# Substitutions in an antibody Fv directed at ribosomal silencing factor RsfS

The target is the bacterial ribosomal silencing factor RsfS.

Target sequence: MKKKISLKAAISKKAMNISLLDLRGFSNFTDYFLIMSGSSDRHTQAIAQEILTKMKEHGYSPIGIEGFNQGHWILLDYGDLVIHIFFEPIRAYYDLEGLWIEVPRIDWQKLYSLKGED

Starting Fv, numbered sequentially along each chain: VH: QVQLQESGPGLVKPSETLSLTCTVSGFLMIYYFWHWVRQAPGKGLEWLGVIIAFGSTTYNTPFTSRLTISVDTSKNQFSLKLSSVTAADTAVYYCARALAFVIDHWGQGTLVTVSS VL: EIVLTQSPDFQSVTPKEKVTITCRASQSIMDLLHWYQQKPDQSPKLLIKHATTLVSGIPSRFSGSGSGTDFTLTINSLEAEDAATYYCQQSLRFPFTFGQGTKLEIK

All structures and binding effects described here are computed, and would have to be confirmed by experiment.

1. The first variant carries heavy-chain L99P in CDR-H3, replacing a leucine that rests against target Glu66. The predicted verdict on L99P is reduced binding, and the starting design remains the parent. The variant cannot be placed on the target with confidence, so its contacts offer no explanation. Proline restricts the backbone and removes an amide hydrogen, either of which could disturb the loop at this position.

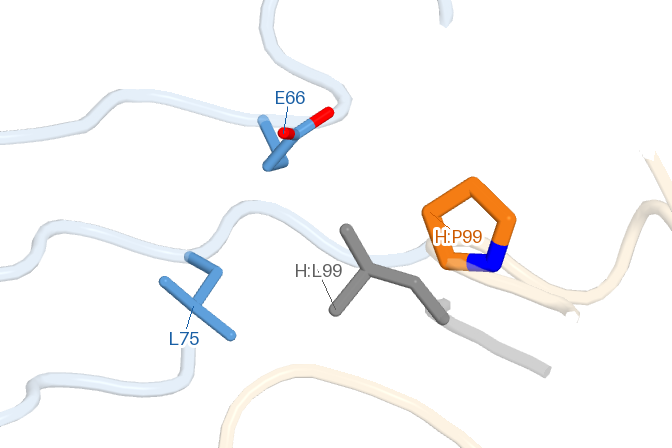
Heavy-chain L99P near target Glu66 and Leu75, with the old side chain in gray, the new one in orange and target residues in blue. Dashes in these pictures mark polar contacts in a single prediction; only those that persist from model to model count as bonds in the text.

2. Heavy-chain L99N exchanges the same leucine, beside target Glu66, for a small polar amide. Once L99N is introduced, the Fv is predicted to bind neither more tightly nor more weakly, and the parent is kept. The asparagine stays against Glu66 and forms a hydrogen bond with it. However, light-chain Lys49 loses its salt bridge to that glutamate, and heavy-chain Ile30 loses contact with target Leu23. The gain and the losses may roughly cancel.

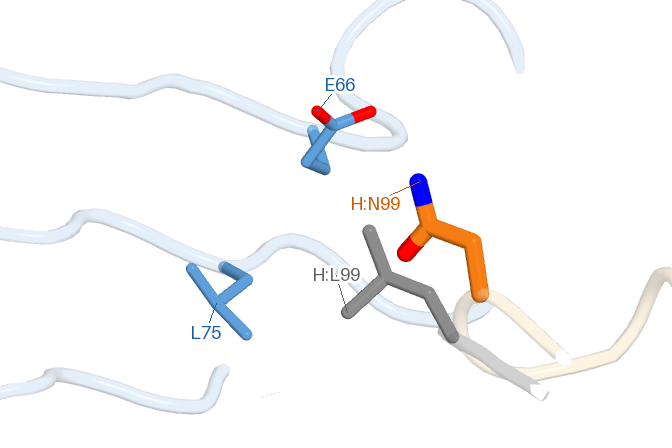
Heavy-chain L99N with target Glu66 and Leu75.

3. Heavy-chain F101L replaces a CDR-H3 phenylalanine that lies against target Trp73 and Tyr94. After F101L, the predicted affinity for the target is higher, and this variant becomes the parent. The leucine keeps both aromatic partners and also reaches target His72. Elsewhere, heavy-chain Phe54 gains contact with target Phe33, while heavy-chain Ile30 parts from target Leu23. A smaller, branched side chain may fit among the target's rings more easily than a rigid phenyl group does.

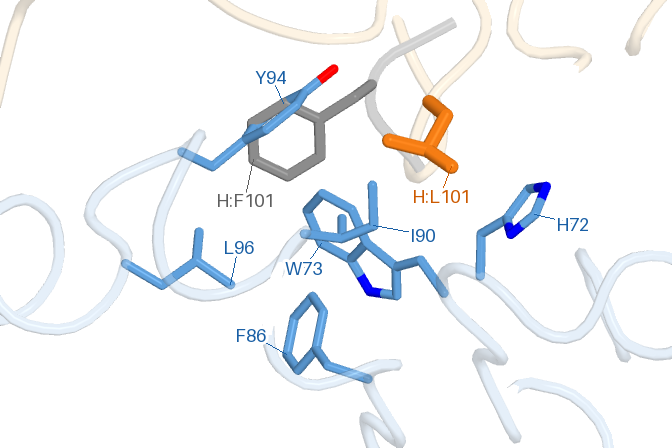
Heavy-chain F101L among target residues including His72, Trp73 and Tyr94.

4. Heavy-chain A100Q lengthens the neighbouring CDR-H3 residue, an alanine that touches target Trp73. The computed verdict on A100Q is essentially unchanged binding, so the substitution is not retained. The glutamine keeps the Trp73 contact, hydrogen-bonds to that residue's backbone and extends to target Glu66. The cost of ordering a flexible amide and stripping away its water may offset these additions.

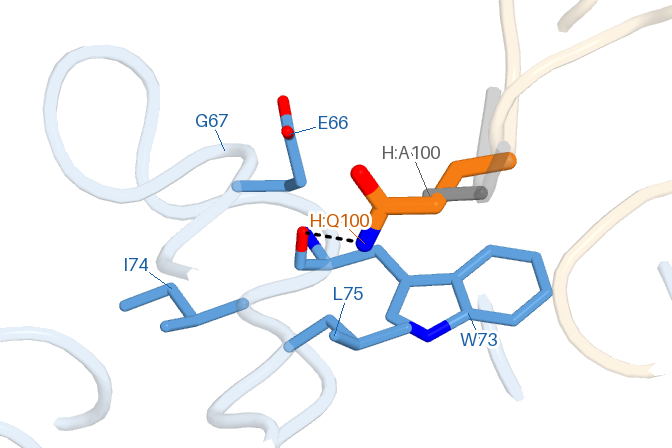
Heavy-chain A100Q with target Glu66, Trp73 and their neighbours.

5. Heavy-chain L99I replaces the leucine against target Glu66 with its β-branched isomer. With L99I in place, the modelled Fv is neither a tighter nor a weaker binder, and the parent stands. Isoleucine makes the same contact with Glu66. Together with the asparagine and proline variants, this suggests that the position accepts different side chains provided that the backbone is left free.

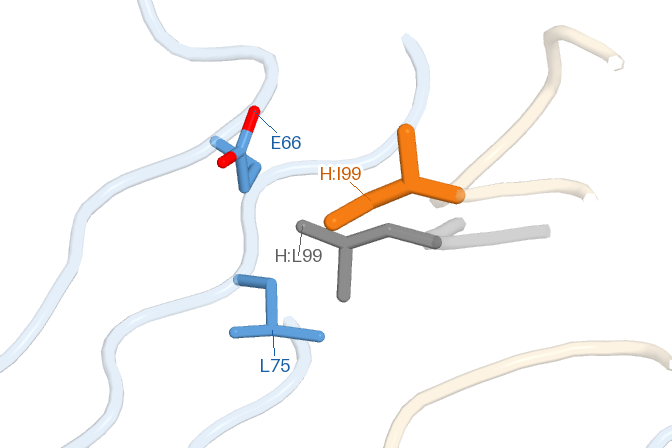
Heavy-chain L99I beside target Glu66 and Leu75.

6. Heavy-chain F33N removes a CDR-H1 ring that contacts target Trp73 and Leu99. After F33N, the predicted affinity is far lower, and the phenylalanine is kept. No reliable bound arrangement emerges for the variant. A short, polar side chain probably cannot cover the hydrophobic surface that these target residues present.

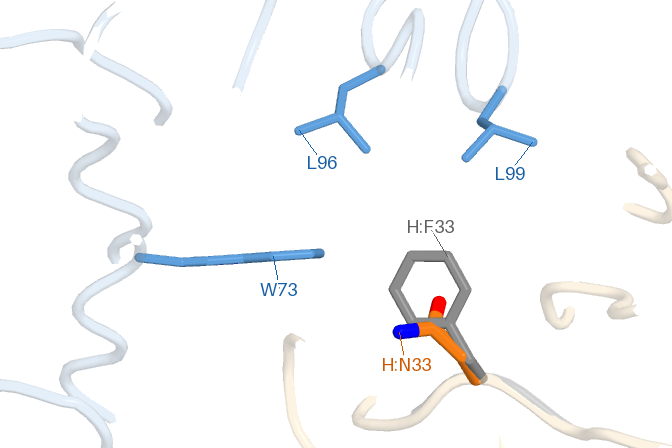
Heavy-chain F33N with target Trp73, Leu96 and Leu99.

7. Heavy-chain F33Y adds a hydroxyl to the same ring, which in the parent lies against target Trp73 and Leu99. The predicted verdict on F33Y is greatly reduced binding, and the parent is unchanged. The bound structure is again uncertain. Aromatic character alone appears insufficient: the hydroxyl may be crowded, or buried without a partner. Both substitutions at this position are consistent with a closely fitted, nonpolar site.

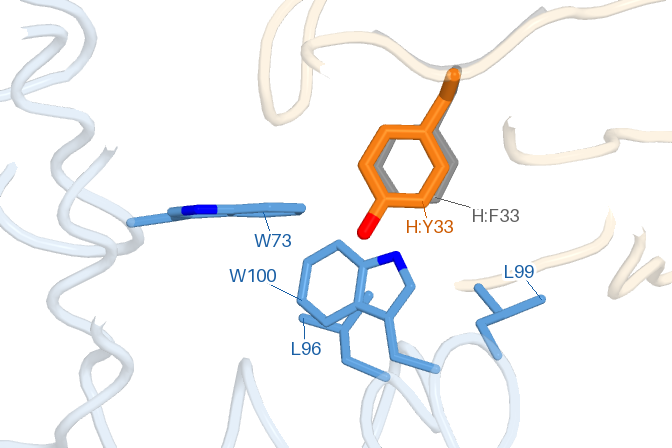
Heavy-chain F33Y with target Trp73, Leu96, Leu99 and Trp100.

8. Light-chain F94I puts an aliphatic side chain in place of a CDR-L3 phenylalanine that meets target Tyr94. Once F94I is introduced, the Fv is expected to become a much weaker binder, and the variant is set aside. Its contacts cannot be assigned with confidence. Since isoleucine is also hydrophobic, the reach and flat face of the ring may be what matters next to the tyrosine.

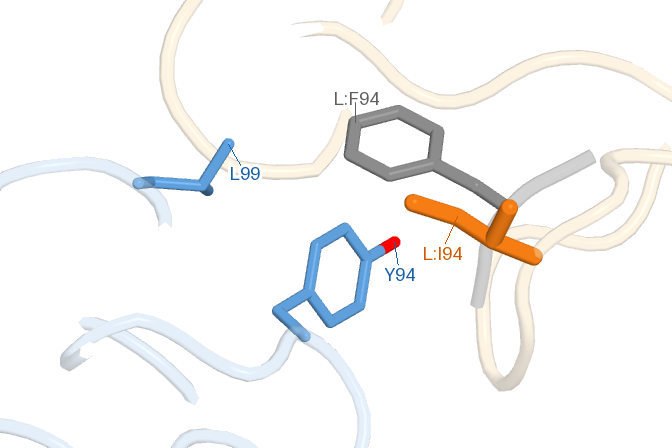
Light-chain F94I with target Tyr94 and Leu99.

9. Heavy-chain S56M alters a CDR-H2 serine that touches target Leu99 and hydrogen-bonds to its backbone. After S56M, the computed affinity is much lower, so serine remains. The prediction yields no dependable complex. Methionine lacks the hydroxyl and is considerably longer, so it may both forfeit the hydrogen bond and crowd the target backbone.

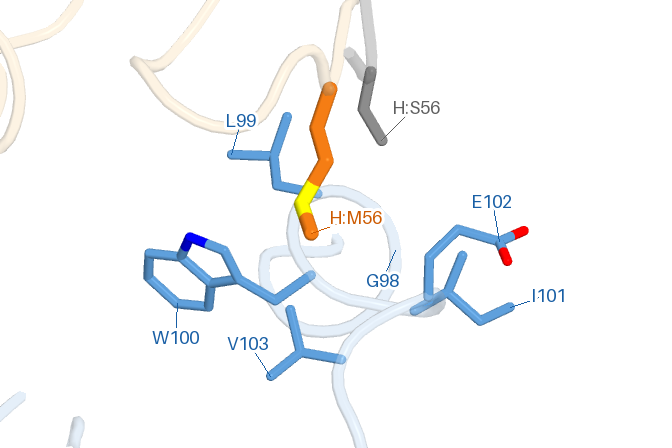
Heavy-chain S56M beside the target segment from Gly98 to Val103.

10. Light-chain L92K places a charged side chain in CDR-L3, where leucine lies against target Tyr93. The verdict on L92K is sharply reduced predicted binding, and the parent is retained. How this variant would sit on the target is unresolved. A plausible cause is the exchange of a compact hydrophobic contact for a charge that is costly to shield from water.

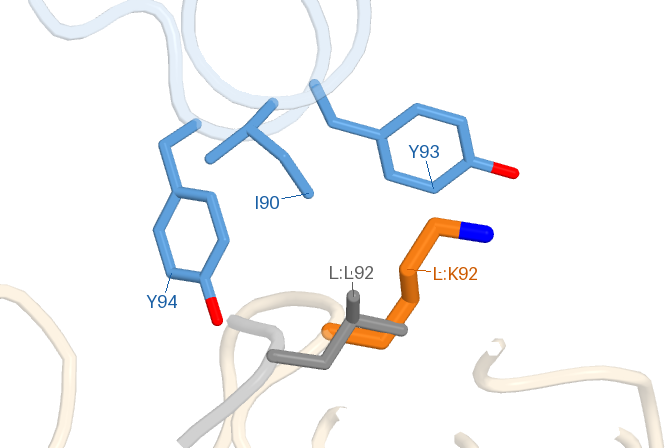
Light-chain L92K with target Ile90, Tyr93 and Tyr94.

11. Light-chain M30S shortens a CDR-L1 methionine that contacts target His72 in the current parent. With M30S introduced, the Fv is predicted to be a far weaker binder, and the substitution is dropped. There is no trustworthy model of the new contacts. Serine is probably too short and polar to replace the methionine along this part of the target.

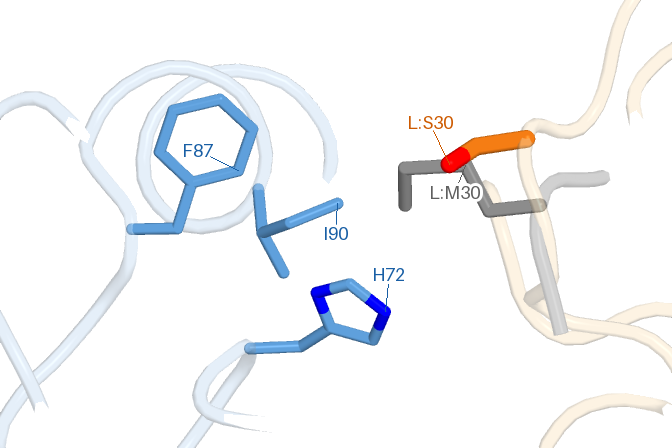
Light-chain M30S with target His72, Phe87 and Ile90.

12. Heavy-chain A98Q enlarges a CDR-H3 alanine that makes no consistent contact with the target. After A98Q, the predicted affinity is far higher, and the variant becomes the parent, now carrying heavy-chain A98Q/F101L. The glutamine forms a hydrogen bond with target Tyr94, and heavy-chain Phe33 gains contact with the same tyrosine. The longer side chain appears to span a gap that alanine leaves open, and may steady the tyrosine against the surrounding Fv residues.

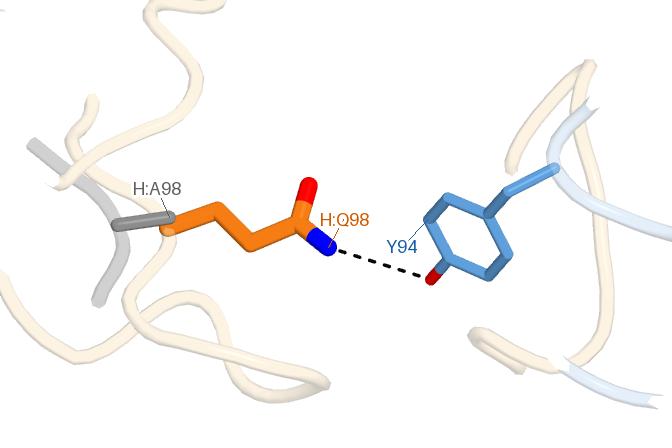
Heavy-chain A98Q with target Tyr94.

13. Heavy-chain A100P introduces proline at the CDR-H3 alanine that touches target Trp73. The computed verdict on A100P is binding about equal to that of the parent, which is kept. Proline maintains the Trp73 contact and adds one with target Glu66. The backbone here seems to accommodate a ring that is disfavoured at heavy-chain position 99. As with glutamine at position 100, reaching Glu66 brings no evident benefit.

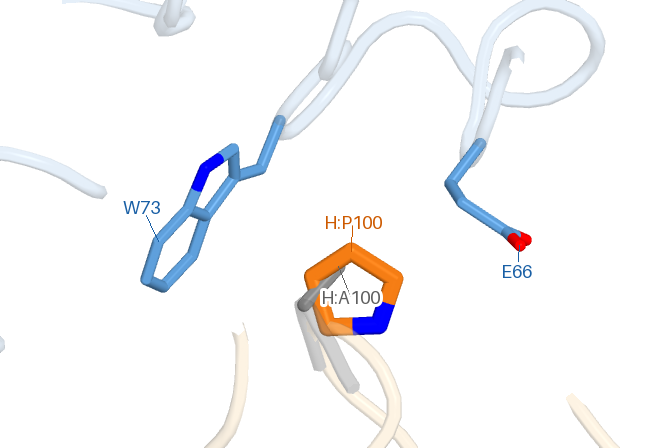
Heavy-chain A100P with target Glu66 and Trp73.

14. Light-chain D31W replaces a CDR-L1 aspartate that both touches target His72 and hydrogen-bonds to it. Once D31W is introduced, the modelled Fv becomes a much weaker binder, so aspartate is retained. Tryptophan still touches the histidine, but the hydrogen bond is gone, and light-chain Met30 and Leu32 both lose their contacts with it. The bulky indole probably displaces its neighbours as well as removing a well-matched polar interaction.

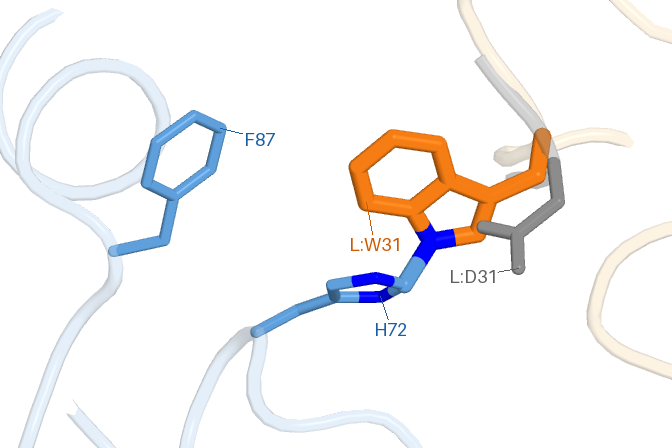
Light-chain D31W with target His72 and Phe87.

15. Heavy-chain T58K changes a CDR-H2 threonine that only grazes target Leu99. After T58K, the predicted affinity is higher, and the substitution is carried forward. The lysine lies against target Leu99 and Asp95 and forms a salt bridge with the aspartate. It probably suits this site because its hydrocarbon stem can cover the leucine while its charged tip reaches the carboxylate.

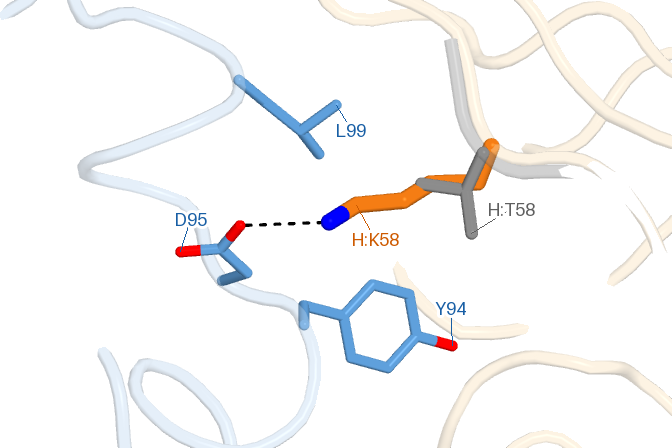
Heavy-chain T58K with target Tyr94, Asp95 and Leu99.

The best design of the series carries heavy-chain T58K/A98Q/F101L with an unaltered light chain. It is predicted to bind far better than the starting Fv, and its interface is modelled with confidence.

Final sequence: VH: QVQLQESGPGLVKPSETLSLTCTVSGFLMIYYFWHWVRQAPGKGLEWLGVIIAFGSTKYNTPFTSRLTISVDTSKNQFSLKLSSVTAADTAVYYCARQLALVIDHWGQGTLVTVSS VL: EIVLTQSPDFQSVTPKEKVTITCRASQSIMDLLHWYQQKPDQSPKLLIKHATTLVSGIPSRFSGSGSGTDFTLTINSLEAEDAATYYCQQSLRFPFTFGQGTKLEIK

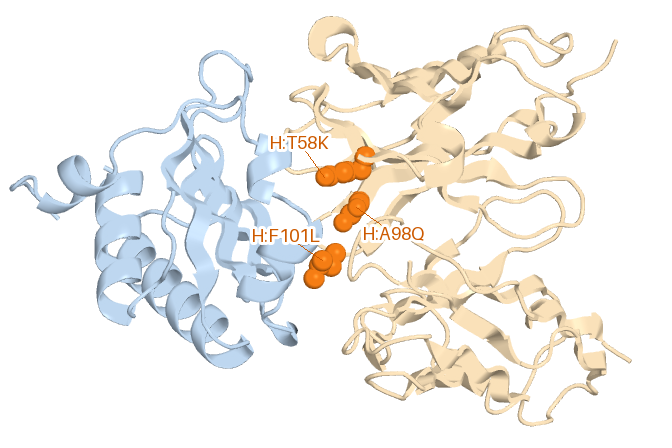
The whole final complex, with the target in pale blue, the Fv in pale orange and the side chains that differ from the start as orange spheres.

Against RsfS, the predictions favour close nonpolar packing around target Trp73, Tyr93, Tyr94 and Leu99. This is supplied by phenylalanine at heavy-chain position 33 and light-chain position 94, and by leucine at heavy-chain position 101 and light-chain position 92. Methionine at light-chain position 30 extends the packing to target His72 and Phe87. In the final model, heavy-chain Ile30, Tyr31 and Phe54 cover a further hydrophobic patch around target Phe33, although no variant tests these positions.

The favoured polar residues each have a specific partner within reach. On the heavy chain, Gln98 pairs with target Tyr94, Lys58 with target Asp95, and the small Ser56 with the backbone of target Leu99. On the light chain, Asp31 pairs with target His72. New polar contacts improve predicted binding where the original residue hardly engages the target, whereas extra hydrogen bonds from heavy-chain positions 99 and 100 make little difference.

On the heavy chain, the predictions argue against proline at position 99, a polar group at position 33 and a long side chain at position 56. On the light chain, they argue against a short polar residue at position 30, a bulky ring at position 31, a positive charge at position 92 and loss of the aromatic ring at position 94.